The target was a plasmid stabilization protein from the Patescibacteria group.

Target sequence: MKFSFEPELFRKIQEINKKNPKLSKKIQKQLRLFSIDPKYPSLKAHKLKGGLSERWSIYIEENMRMIYYLNVDEAVFFDIGTHDEVYRRK

Starting minibinder sequence: MVKRLILPFPPTPEYGIAKMVLEKYETEGKPGEYYYLLRIERGKKILYRSSKPLPYEEFEAMALFVLGIFFKDEKVVKKLKKLIKEIKE

Every gain, loss and tie described here, like every structure, was computed rather than measured.

The first variant put methionine in place of Phe70, a binder helix residue that rested against Phe3 on a target strand. Computed binding went down sharply. The variant could not be placed reliably on the target, so its contacts were unknown, but a flexible chain may have been a poor substitute for a flat ring.

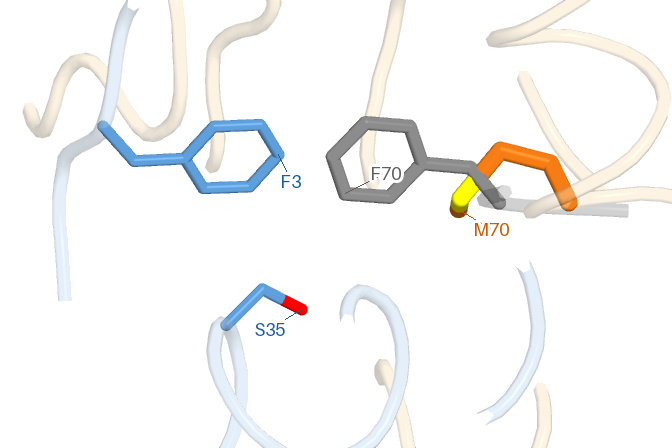
Methionine (orange) in place of binder Phe70 (gray), with target Phe3 and Ser35 in blue. Dashes in these pictures mark polar contacts in a single prediction; only those that persist from model to model count as bonds in the text.

Isoleucine in place of Phe70 offered the target's Phe3 a branched side chain instead. It underperformed the starting design in silico. Again no dependable complex emerged, suggesting that hydrophobicity alone was not enough here.

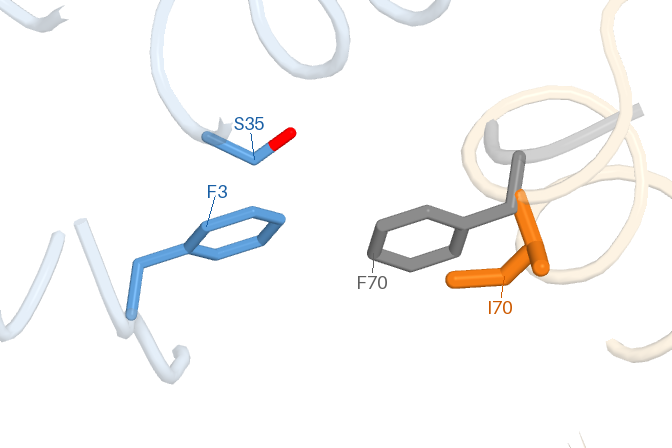
Isoleucine in place of binder Phe70, with target Phe3 and Ser35.

In a binder loop, threonine went in place of Ser51, which hydrogen-bonded to the backbone of target Phe5. The predicted effect was neutral, and the starting design remained the incumbent. Threonine, which also carries a hydroxyl, kept the bond, and its extra methyl group apparently added little.

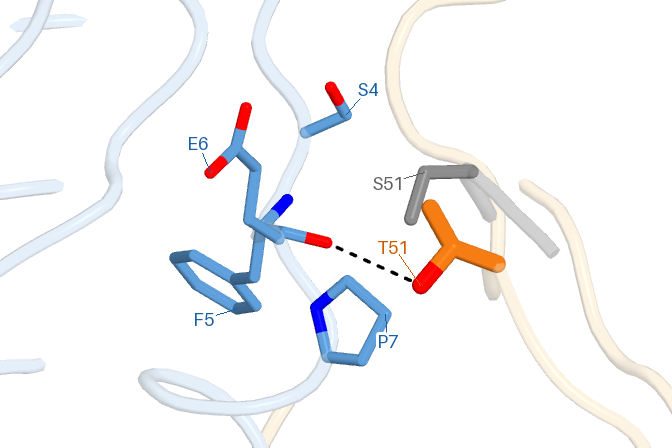
Threonine in place of binder Ser51, with target Ser4, Phe5, Glu6 and Pro7.

Back on the helix, valine in place of Phe70 shrank the side chain facing target Phe3. This variant was predicted to bind far worse. Its position on the target was uncertain, and valine was probably too short to fill the space the ring had occupied.

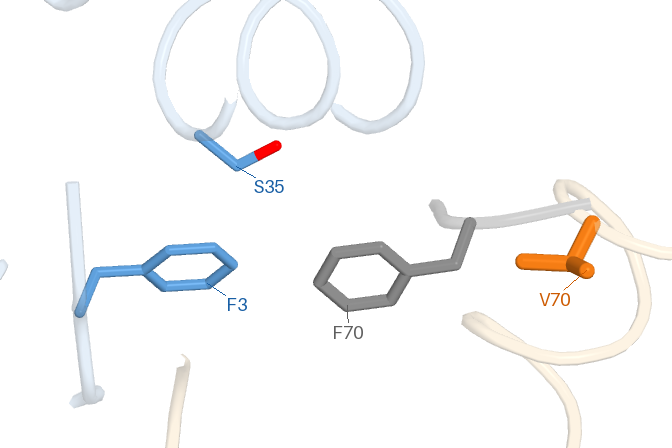
Valine in place of binder Phe70, overlaid on the earlier design's pose, with target Phe3 and Ser35.

Next came serine in place of Gly68, a helix residue whose backbone hydrogen-bonded to target Arg32. The predicted effect was negative. Serine only grazed target Gln28, and the bond to Arg32 disappeared, along with the backbone bonds from binder Phe65 to target Gln28 and from binder Ile69 to Arg32. The binder's Arg49 also ended up near the target's Lys2, pairing like charges. Adding a side chain may have nudged the helix out of its close fit.

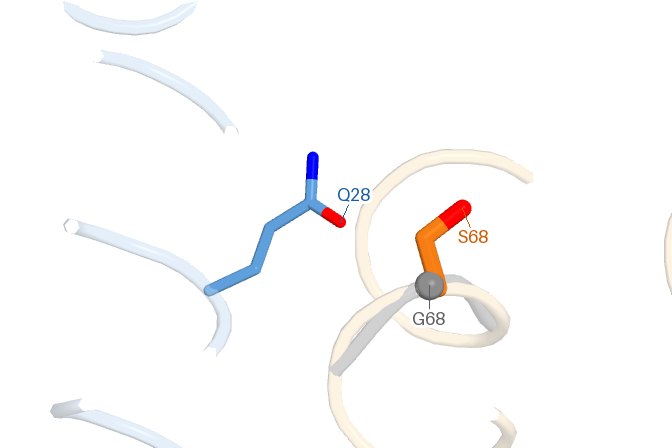
Serine in place of binder Gly68, with target Gln28.

Phenylalanine in place of Tyr15 removed a hydroxyl from a binder loop. The tyrosine had leaned on Arg32 and Ile36 of a target helix, hydrogen-bonding to Ser35 and to the Arg32 backbone. Computed binding went up, and this variant became the incumbent. Phe15 gave up those bonds but lay against Arg32, Ser35 and Ile36, while binder Arg49 gained packing against target Glu74. A hydroxyl must shed water to enter an interface, and its bonds here may not have repaid that cost.

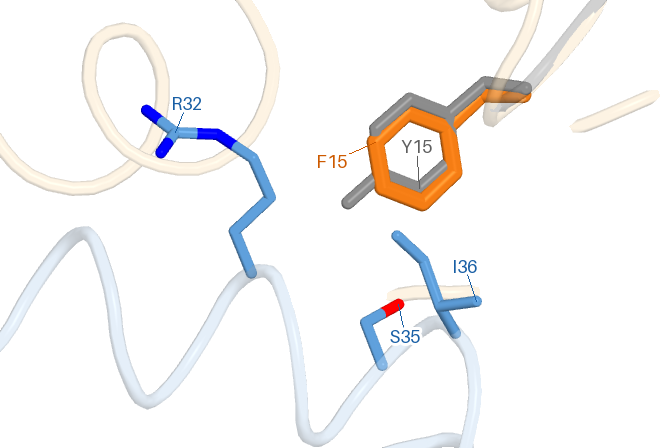
Phenylalanine in place of binder Tyr15, with target Arg32, Ser35 and Ile36.

With Phe15 carried forward, leucine was tried in place of Phe65. This helix residue touched the target's Phe5, Ile13, Ile27 and Gln28, and its backbone bonded to Gln28. The variant underperformed badly in silico. No trustworthy arrangement of the two proteins was found, perhaps because leucine could not span a hydrophobic patch stretching across a strand and two helices.

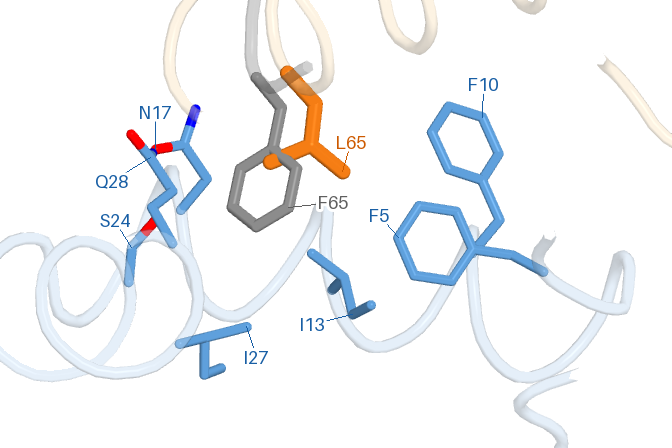
Leucine in place of binder Phe65, with target residues including Phe5, Ile13, Ile27 and Gln28.

Leucine in place of Glu58 removed a charge from a helix position that only brushed target Phe10, Arg11 and Gln14. The predicted effect was strongly negative. The complex became uncertain, which such light contacts did not explain. Glutamate may have offered a longer-range attraction to Arg11, or suited a spot exposed to water.

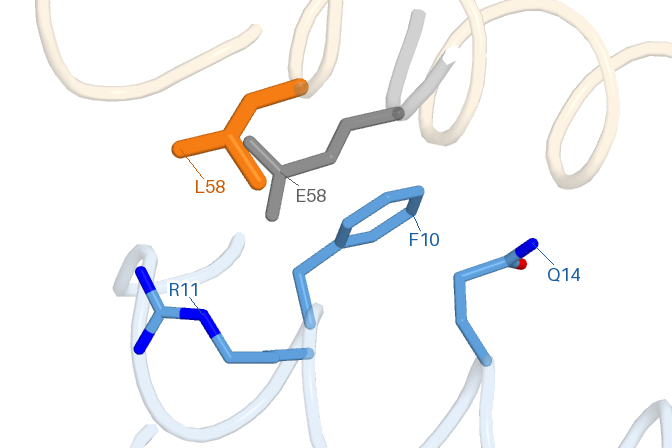
Leucine in place of binder Glu58, with target Phe10, Arg11 and Gln14.

Further along the helix, tryptophan went in place of Ile69, which nestled among target Phe3, Gln28, Leu31 and Arg32 and bonded to Arg32 through its backbone. Computed binding went down steeply. There was no reliable structure to inspect, but the large indole ring was probably too bulky for the site.

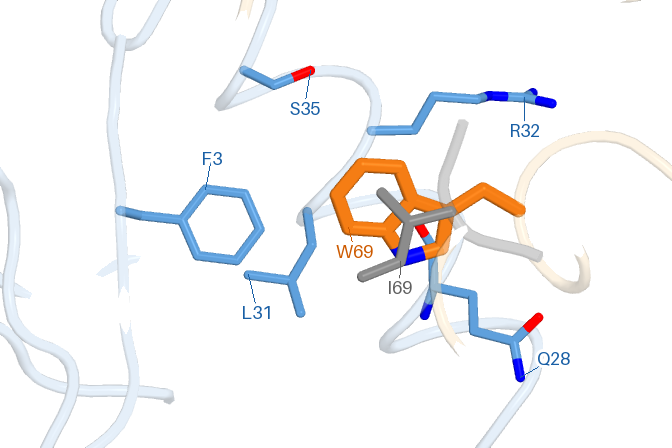
Tryptophan in place of binder Ile69, with target Phe3, Gln28, Leu31, Arg32 and Ser35.

Alanine in place of Phe70 left only a methyl group where the incumbent's ring met target Phe3 and Ser35. The variant was predicted to bind much worse. Like the other replacements at this position, it had no well-defined placement, consistent with a need for phenylalanine's size and aromatic face.

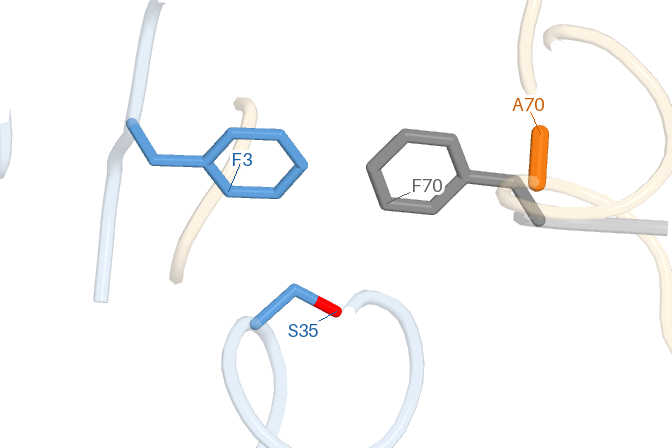
Alanine in place of binder Phe70, with target Phe3 and Ser35.

Another variant put tyrosine in place of Lys52, a loop residue lying against target Pro7. It outperformed the incumbent in silico by a wide margin and replaced it. Tyr52 still touched Pro7, and binder Ala61 now met target Phe10. Aromatic rings often stack well on proline, so tyrosine may have given the loop a firmer seat than flexible lysine did.

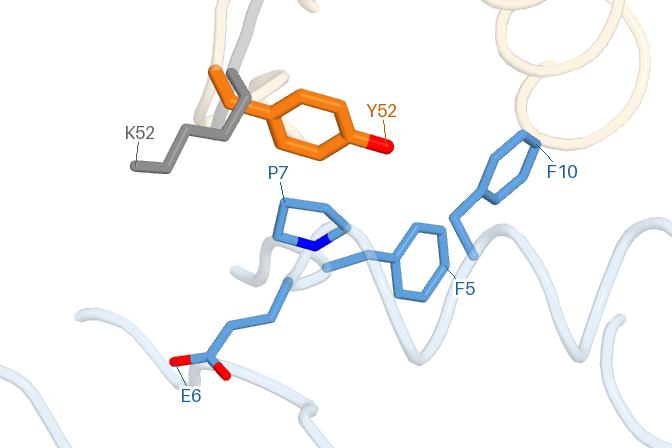
Tyrosine in place of binder Lys52, with target Phe5, Glu6, Pro7 and Phe10.

Histidine in place of the new Tyr52 then presented a smaller, more polar ring to target Pro7. Computed binding went down, so tyrosine stayed. His52 touched both Pro7 and Phe10 on the target, and binder Leu54 also reached Phe10, but the binder's Glu58, Ala61 and Phe65 all lost contact with it. That loss of helix packing may have outweighed the gains.

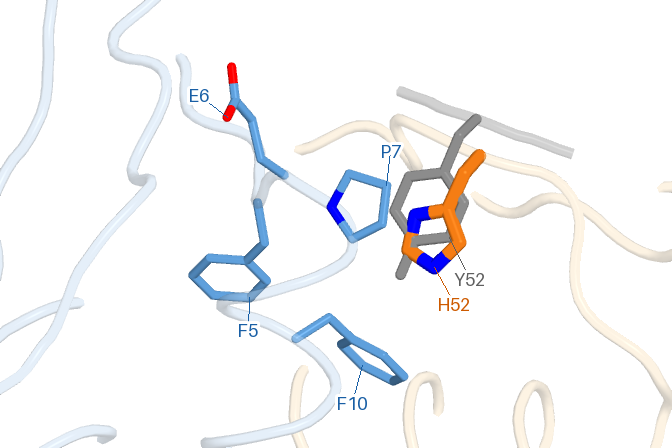
Histidine in place of binder Tyr52, with target Phe5, Glu6, Pro7 and Phe10.

Phenylalanine in place of Ala61 enlarged a helix residue that sat against target Phe10 and Gln14. Predicted binding was essentially unchanged, and alanine was retained. The ring kept those contacts and extended to target Asn17, while binder Phe65 lost touch with Phe10, so the changes may have cancelled out.

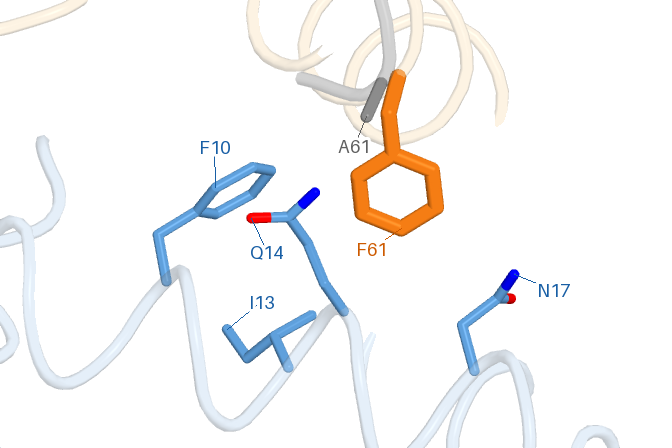
Phenylalanine in place of binder Ala61, with target Phe10, Ile13, Gln14 and Asn17.

Isoleucine was then put in place of Glu58, which by now rested against target Phe10. The predicted effect was large and negative. As with leucine, no credible complex resulted. The shared loss of charge was a plausible cause, although the contacts did not establish it.

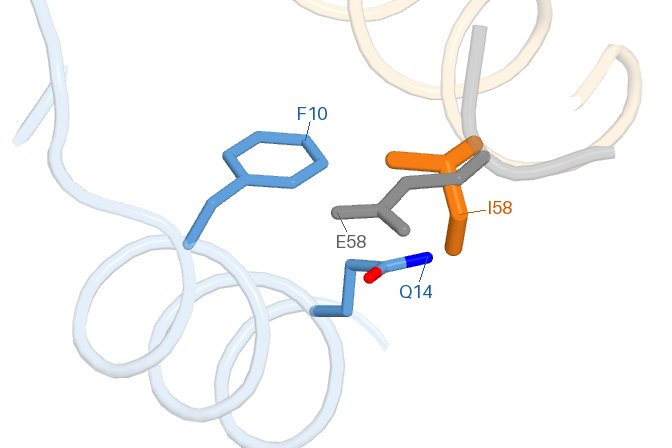
Isoleucine in place of binder Glu58, overlaid on the earlier design's pose, with target Phe10 and Gln14.

On the binder strand that paired with the target, phenylalanine went in place of Tyr48, whose ring lay across target Phe3, Ser4 and Phe5. This variant was predicted to bind better and became the incumbent. Phe48 touched the same residues, so the contacts alone did not account for the gain. A ring without a hydroxyl may have better suited these largely nonpolar surroundings.

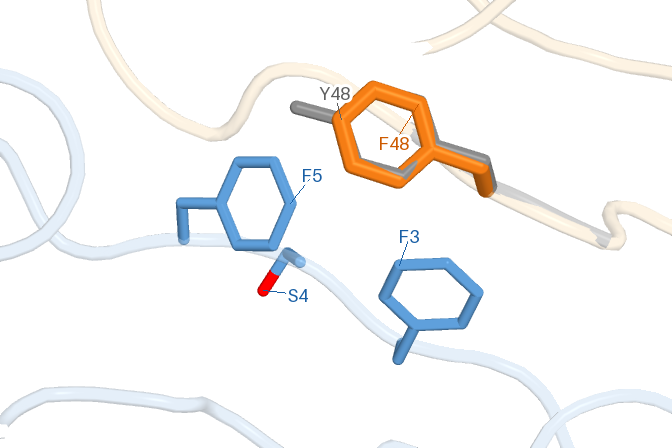
Phenylalanine in place of binder Tyr48, with target Phe3, Ser4 and Phe5.

With Phe48 present, histidine was tried again in place of Tyr52, which now contacted target Glu6 as well as Pro7. The variant roughly matched the incumbent in silico, and tyrosine was kept. His52 touched only Pro7, but this time no helix contacts were lost, which might explain why the same mutation was tolerated in this background.

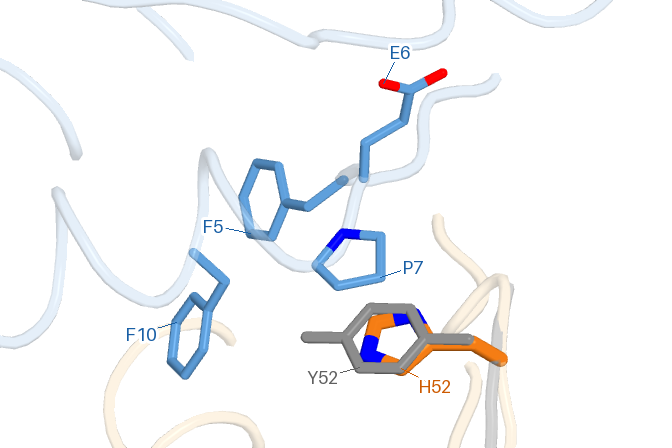
Histidine in place of binder Tyr52, with target Phe5, Glu6, Pro7 and Phe10.

The best design overall carried phenylalanine in place of both Tyr15 and Tyr48, and tyrosine in place of Lys52. It was predicted to bind far better than the starting design, with a confidently modelled interface.

Final sequence: MVKRLILPFPPTPEFGIAKMVLEKYETEGKPGEYYYLLRIERGKKILFRSSYPLPYEEFEAMALFVLGIFFKDEKVVKKLKKLIKEIKE

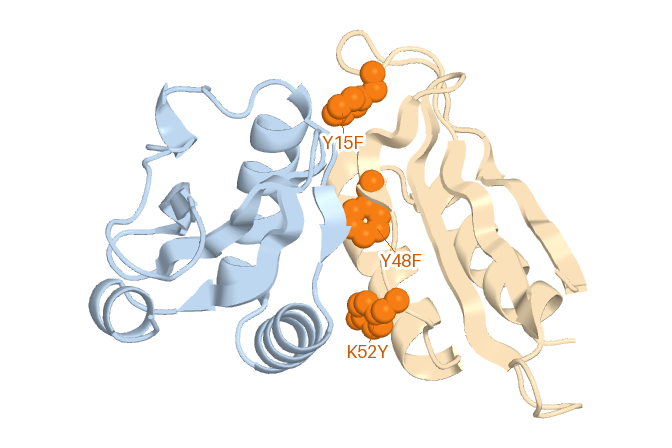
The whole final complex, with the target in pale blue, the binder in pale orange and side chains that differ from the start as orange spheres.

Taken together, the predictions favored a binder that paired a strand with the target's own and covered the nearby hydrophobic surface with a helix. On that strand, Leu47 and Arg49 made backbone hydrogen bonds to target Phe3, and Arg49 formed a salt bridge with target Glu74, though neither binder residue was varied. On the helix, the preferred side chains were phenylalanine at 65 and 70, isoleucine at 69, glycine at 68 and glutamate at 58. Phenylalanine beat tyrosine at binder positions 15 and 48. Position 52 did best with a ring against target Pro7, with tyrosine more dependable than histidine, while 51 accepted threonine and 61 accepted phenylalanine without benefit.

The predictions argued against trading the binder's rings at 65 or 70 for aliphatic side chains, adding bulk at 68 or 69, and replacing Glu58 with a hydrophobic residue, however modest its contacts looked.